The target was a protein of the DUF167 family from Sneathiella, possibly just one domain of it, and its binder was a 63-residue minibinder. The structures and outcomes that follow all came from computation, and none was measured.

The target's sequence was: MSFLSTVDEKAWFRHADGLNLRVRLTPSASANRMQGVEKSGDGLTRAKVAVTVVPEKGKANKALIKILSKHLGVAQRDIDLVSGATDRNKTLLLKGDADSLEKTLKRLFAPVQ

The starting binder's was: SEDMTEEDYERNLRRAKSYVRARLAAQGIDGPSPENDEARYEVFMEIWPIVKAENAARKRAAQ

Co-folded model of the target and the binder:
């Protein structure tokens, strides 16, 4: 009997203040991109995001927050880096209405069937 | 470097991107396709410290 949770198939999960988003960041990319989702080697699903800035002194983290803010319609001050400050695998808290955020995330990161 | 000026950062980035582009082209990897972002990142991480070291050496020689 398979139990595999649909929560593990999403790059996001609920929080009291909004949604947590798991991200795999690719710095030094050719363009800023929202690149769908992937399942990482640890079994967790992450949203792939590319930024053109280098991974130097938090520049990539700031660029990540900017691109998420732009595409999600969430103010930068409402996006907190919860974990992974020096890791490509990151978790960010998106503050706001969780149902609205989830609709936006599904549109941006819907997997191909 | 922690104290890299904005001018140095932009120069180093320009040089690094040029080296990365040449290296990827030699491997048959062309263009800004998202499929190439991982390869680009890996080469960039190799090149970036080299470019920073070259800039530091240039600045020392100019003193």
């Amino acid at each position: 009997m398979s139990f595999l949770s649909t929560v593990d198939e999403k790059a996001w999960f609920r929080h009291a203040d909004g949604l947590n988003l798991r991200v795999r960041l690719t710095p030094s990319a050719s363009a800023n991109r929202m690149q769908g989702v992937e399942k990482s080697g640890d079994g967790l699903t992450r949203a792939k995001v590319a930024v053109t800035v280098v991974p130097e002194k938090g520049k990539a983290n700031k660029a990540l927050i900017k691109i998420l803010s732009k595409h999600l319609g969430v103010a930068q001050r409402d996006i907190d880096l919860v974990s992974g400050a020096t890791d490509r695998n990151k978790t960010l808290l998106l503050k706001g209405d969780a149902d609205s955020l989830e609709k936006t995330l599904k549109r941006l990161f819907a997997p191909v069937q | 470097s922690e104290d890299m000026t904005e001018e140095d950062y932009e120069r180093n980035l320009r040089r690094a991107k040029s080296y990365v582009r040449a290296r990827l082209a030699a491997q048959g990897i062309d263009g800004p396709s998202p499929e190439n972002d991982e390869a680009r990142y890996e080469v960039f991480m190799e090149i970036w410290p080299i470019v920073k070291a070259e800039n530091a050496a240039r600045k020392r020689a100019a003193q």

The site consisted mostly of target loops, one running from Pro27 to Ala31 and another from Thr52 to Lys57, with Arg88 on a third. Strands contributed Thr26, Arg33, Gln35 and Ala50, and a helix supplied Lys59.

The binder met this surface mainly with its second helix. Its Asp37, Glu38 and Lys52 formed salt bridges with the target's Arg33, Arg88 and Glu56, respectively, while its Tyr41, Phe44, Met45 and Trp48 lay against the loops. From the first helix, Tyr9 reached the target's Val54 and Lys59. Each mutant was made from the best design so far, the incumbent, and compared with it.

The first mutant changed the binder's Ser1 to Leu, and predicted binding was essentially unchanged. Neither residue kept a lasting contact with the target, so the greasier side chain at the chain's tip apparently had nothing to bury itself against. The starting design stayed.

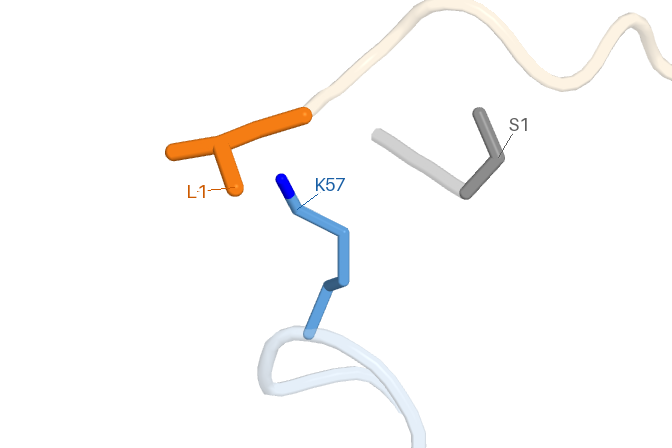
Ser1 to Leu near the target's Lys57, with the old binder laid onto the new pose, the old side chain gray, the new one orange and target residues blue. The close-ups each come from a single predicted structure, whose polar contacts are dashed; only those that persist from model to model count as bonds in the text.

With Glu38 to Asp, in the second helix, the mutant scored level with the incumbent and was not kept. The shorter acid gave up a hydrogen bond to the target's Thr26 but held the salt bridge to its Arg88, which suggested that the hydrogen bond was dispensable.

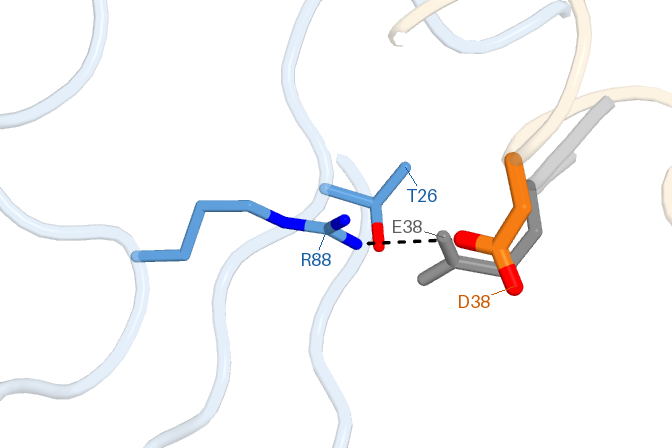
Glu38 to Asp, with the target's Thr26 and Arg88.

Arg40 to Trp, on the same helix, also left computed binding about where it was. Arginine had rested on the target's Ala29 and Ser30, close to the like charge of its Arg33. Tryptophan removed that charge but touched only Ser30, so gain and loss may have cancelled. The incumbent remained.

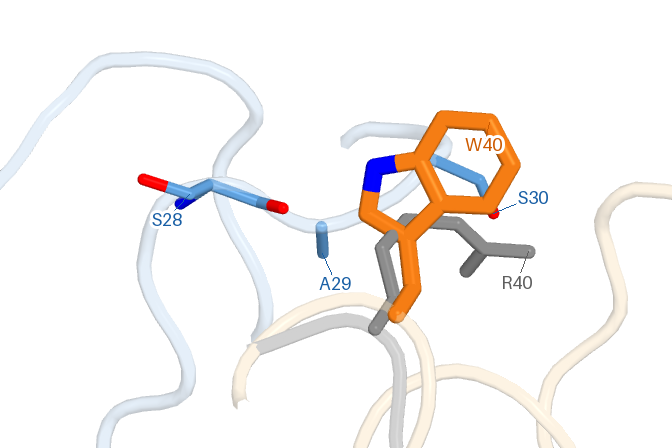
Arg40 to Trp, beside the target's Ser28, Ala29 and Ser30.

When Glu38 went to Gln, predicted binding was weaker, and the replacement was dropped. The mutant could not be placed reliably on the target, so its contacts were unknown. Glutamine has glutamate's length without its charge. Since aspartate had been tolerated, the negative charge facing the target's Arg88 was probably what mattered.

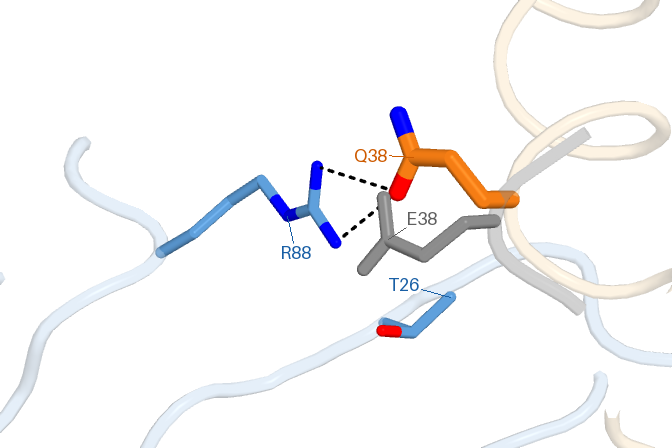
Glu38 to Gln, with the target's Thr26 and Arg88.

Next came Pro32 to Asp, in the loop between the binder's helices, and computed binding went up. Proline's backbone had hydrogen-bonded to the target's Ser30 and Arg33; aspartate's kept only the bond to Ser30. Elsewhere, the binder's Asp3 gained a salt bridge to the target's Lys57, and its Arg40 bonded to the backbone of the target's Ser28. Removing the rigid proline may have let the binder settle differently. This became the incumbent.

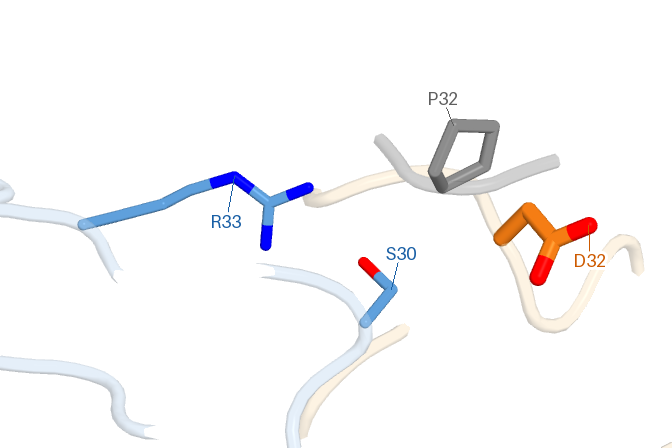
Pro32 to Asp, with the target's Ser30 and Arg33.

Pro34 to Asp, at the start of the second helix, scored below the incumbent and was discarded. Aspartate still lay against the target's Arg33 and even added a salt bridge to it, but the binder's Arg40 lost its bond to the target's Ser28. An exposed ion pair often earns little, and proline may have been better at shaping the start of the helix.

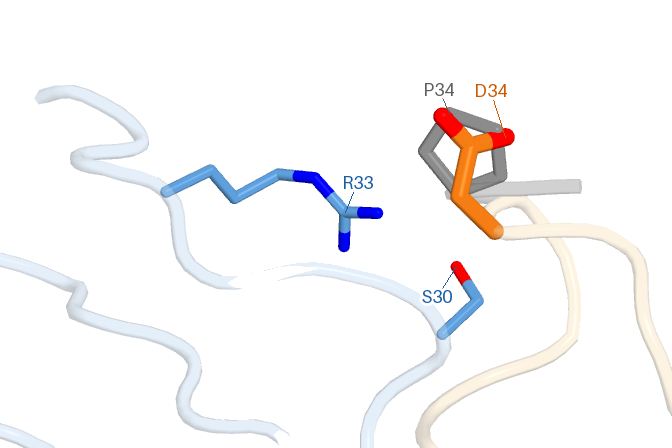
Pro34 to Asp, with the target's Ser30 and Arg33.

Replacing Ser18 with Ala in the first helix made no real difference to predicted binding. Alanine generally suits a helix, but neither residue engaged the target, and serine stayed.

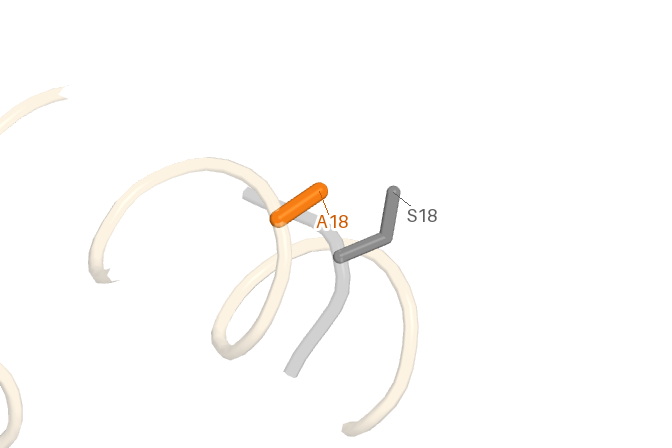
Ser18 to Ala, with no target residue close enough to be drawn.

Glu38 to Asp was then tried on the newer incumbent, and again the two scored alike. Both acids paired with the target's Arg88, consistent with charge counting for more than reach. Glutamate was retained.

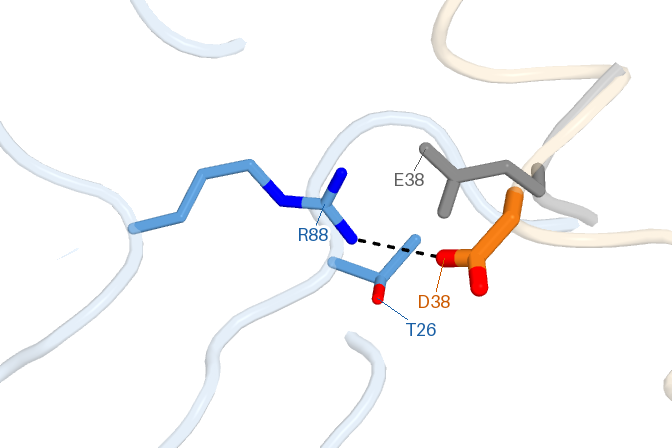
Glu38 to Asp, shown again with the target's Thr26 and Arg88.

Computed binding went down with Trp48 to Leu, which was rejected. From the second helix, tryptophan had both covered the target's Val54 and hydrogen-bonded to its Glu56. The mutant gave no trustworthy pose, but leucine offers less surface and no side-chain donor, and either loss could have been responsible.

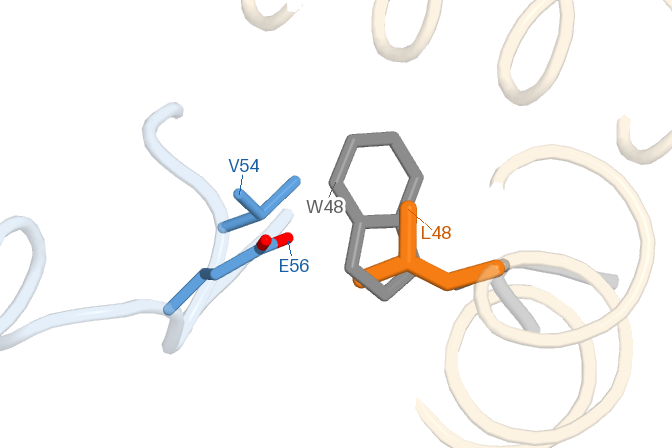
Trp48 to Leu, with the target's Val54 and Glu56.

Back in the connecting loop, Asp32 to Phe scored about even with the incumbent, so aspartate stayed. The backbone bond to the target's Ser30 gave way to glancing contacts with its Ser30 and Arg33. The binder's Asp3 also lost the target's Lys57, while its Phe44 gained the target's Pro55. The earlier improvement at position 32 therefore seemed to owe more to losing proline than to adding charge.

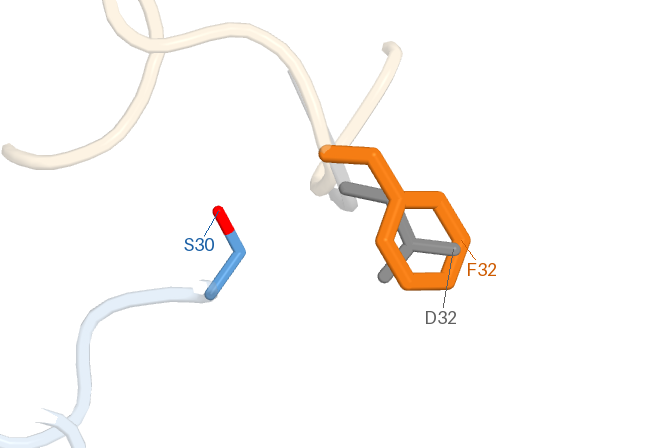
Asp32 to Phe, beside the target's Ser30.

With Arg40 to Phe, predicted binding was stronger, and the mutant took over. Arginine's hydrogen bond to the target's Ser28 was gone, but the ring lay across Ser28, Ala29 and Ser30. The binder's Lys17 gained bonds to the backbone of the target's Ala29 and Thr52, and its Gly31 replaced Asp32 in bonding to the target's Ser30. A modest, uncharged ring may have fitted this loop of small residues better than the bulkier tryptophan had.

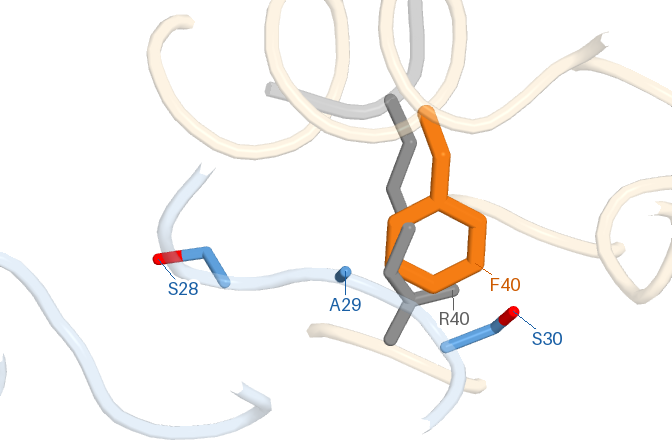
Arg40 to Phe, against the target's Ser28, Ala29 and Ser30.

One mutant combined Leu13 to His, Ser33 to Arg and Phe44 to Met, and it scored above the incumbent. In the first helix, leucine had only grazed the target's Thr52 and Val54, whereas histidine sat against Thr52 and hydrogen-bonded to its backbone. The binder's new Arg33, like the serine, merely brushed the target's Arg33. Met44 kept the target's Ser28 but let go of Val54, and the binder's Lys17 lost its recent bonds. Histidine's bond was a plausible contributor, though no replacement could be credited alone. All three were carried forward.

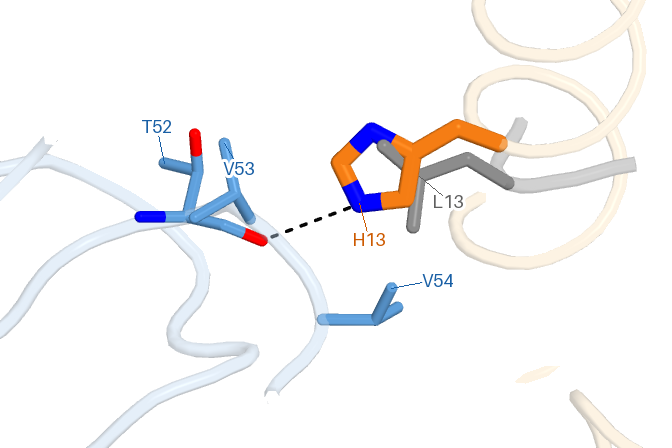
Leu13 to His, with the target's Thr52, Val53 and Val54.

His13 to Phe sent computed binding sharply down, and histidine was kept. Phenylalanine actually touched more of the target, spreading over Thr52, Val53 and Val54, but it could not make the bond to the Thr52 backbone. That stretch of main chain apparently preferred a polar partner to a larger hydrophobic ring.

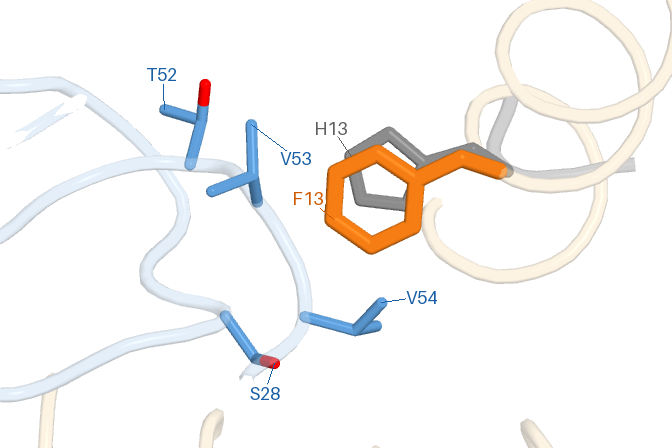
His13 to Phe, with the target's Ser28, Thr52, Val53 and Val54.

For Phe40 to Gln, predicted binding held steady, and the incumbent stood. Glutamine traded the ring's packing on the target's Ala29 and Ser30 for a hydrogen bond to the backbone of Ser28, amid small shifts elsewhere. So a ring was not essential here; a neutral polar side chain seemed able to serve the same loop another way.

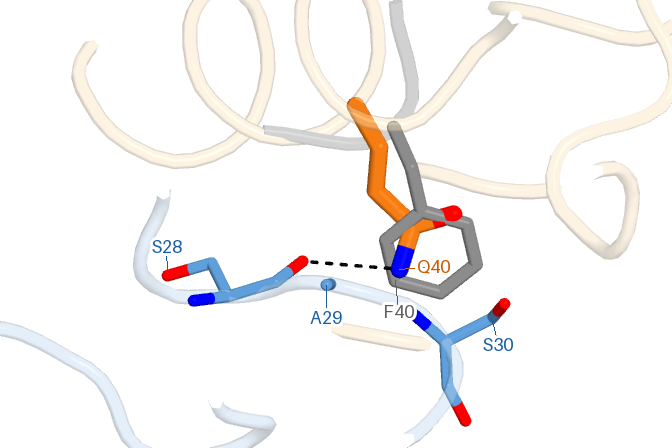
Phe40 to Gln, beside the target's Ser28, Ala29 and Ser30.

Asp3 to Glu, Lys17 to Met and Asp30 to Val arrived together, and computed binding rose. Near the binder's N-terminus, aspartate had by now barely reached the target's Lys57, while the longer glutamate lay along it and formed a salt bridge. Met17 lightly touched the target's Ala29 and Ser30, where lysine had held no contact, and the binder's position 30 stayed off the interface. Meanwhile its Asp37 gained hydrogen bonds to the target's Ser30, including its backbone. The individual contributions could not be separated, and the trio became the incumbent.

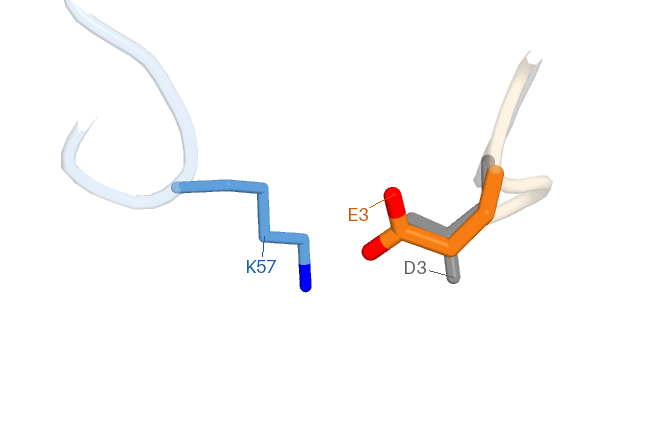
Asp3 to Glu, with the target's Lys57.

A mutant carrying Asp37 to Thr, Phe40 to Asn and Met45 to Asp, all in the second helix, scored far below the incumbent and was set aside. No dependable pose emerged. Asp37 and Phe40 had held the target's Ala29 and Ser30, and Met45 had rested on its Pro55. Losing the acid's hydrogen bonds, shrinking the ring or putting a charge against proline could each have hurt.

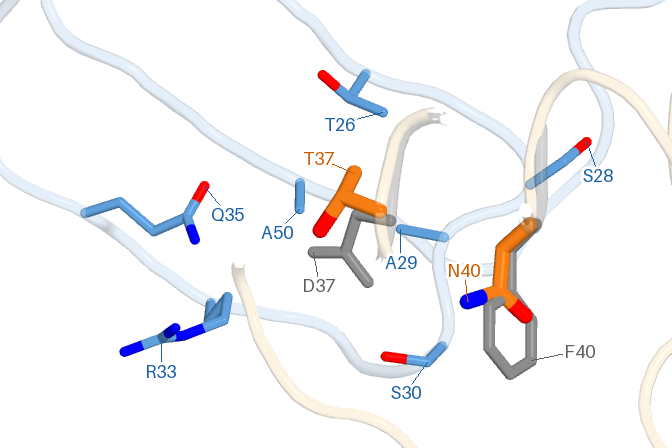
Asp37 to Thr and Phe40 to Asn, laid onto the earlier design's pose, near the target's Ser28, Ala29, Ser30 and Arg33.

With Arg11 to Glu, His13 to Leu and Phe40 to Met, predicted binding was weaker, and none was kept. Position 11 made no steady contact either way. Leucine forfeited the bond to the target's Thr52 backbone, and methionine touched its Ser30 but no longer Ala29. The binder's Asp37 also lost a bond to that serine. The result fitted a preference for histidine at 13 without isolating it.

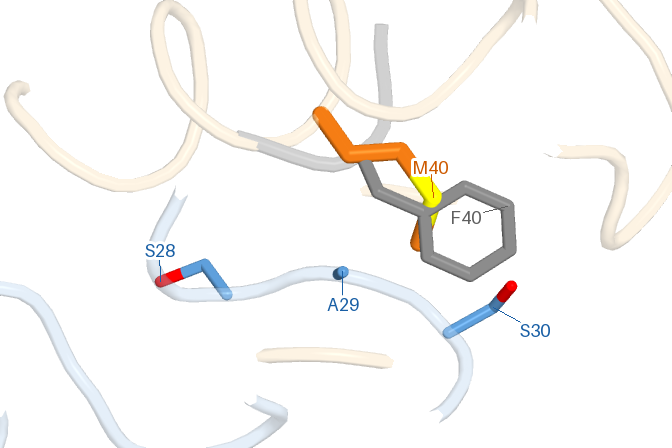
Phe40 to Met, with the target's Ser28, Ala29 and Ser30.

Tyr9 to Arg, Arg21 to Lys and Asp37 to Ser together made computed binding fall steeply, leaving the incumbent in place. This mutant's position on the target was uncertain. Tyrosine had bonded to the backbone of the target's Val54 and packed against Val54 and Lys59, where arginine might have met repulsion. Serine lacked the carboxylate that Asp37 had offered the target's Ser30, which Arg21 had only skimmed. Positions 9 and 37 were the likelier causes.

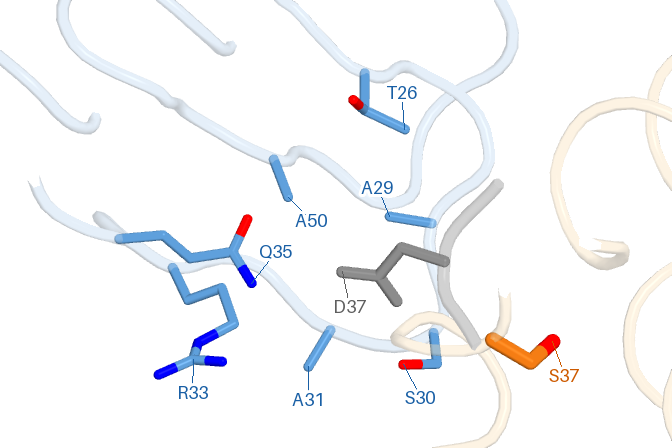
Asp37 to Ser, laid onto the earlier design's pose, near the target's Ala29, Ser30, Arg33 and Gln35.

Changing the binder's Arg33 to Gly, Pro34 to Leu and Phe40 to Met made predicted binding much weaker, and the mutant was rejected. Position 33 remained marginal, leucine touched the target's Arg33 and Gln35, and methionine again reached only Ser30. The binder's Asp37 lost its bonds to the target's Ser30, and its Tyr9 stopped packing on the target's Val54. Adding glycine while removing proline may have loosened the entry to the helix, though the blame could not be assigned.

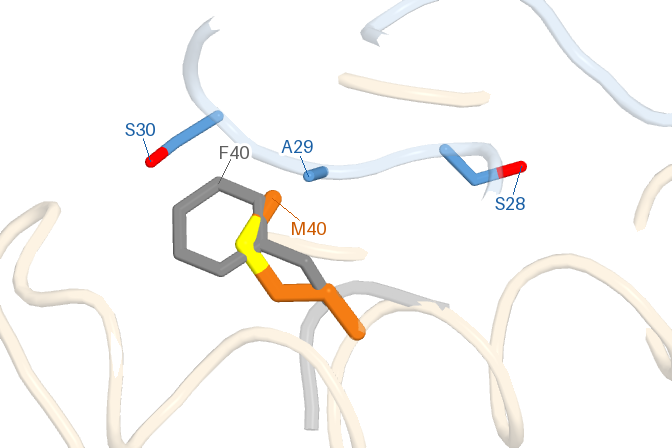
Phe40 to Met, beside the target's Ser28, Ala29 and Ser30.

The best design overall was thus the incumbent that gained Glu3, Met17 and Val30, on top of His13, Asp32, Arg33, Phe40 and Met44. It scored far above the starting binder, with a confidently modelled interface.

Its sequence was: SEEMTEEDYERNHRRAMSYVRARLAAQGIVGDRPENDEAFYEVMMEIWPIVKAENAARKRAAQ

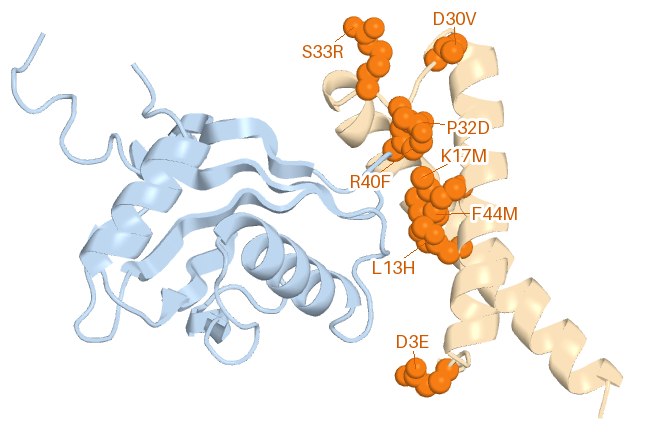
The whole final complex, with the target pale blue, the binder pale orange and the side chains that differ from the start as orange spheres.

So what did this target want? The clearest predictions favored an acid at binder position 38 facing the target's Arg88, tryptophan at 48 spanning its Val54 and Glu56, and histidine at 13 bonding to its Thr52 backbone. At 40, phenylalanine or glutamine served the target's Ser28 to Ser30 loop, and proline was favored at 34 but not at 32. With less certainty, since they changed only in groups, the predictions favored Asp37 for the target's Ser30, Tyr9 for its Val54 and Lys59, Met45 for its Pro55 and Glu3 for its Lys57. The binder's Tyr41, on the target's Pro27 and Arg88, and its Lys52, paired with Glu56, completed the interface but were never varied.

The changes to avoid, by these predictions, were neutralizing position 38, shrinking 48, putting phenylalanine at 13 and trading Pro34 for an acid. An extra salt bridge or broader packing did not by itself make predicted binding stronger.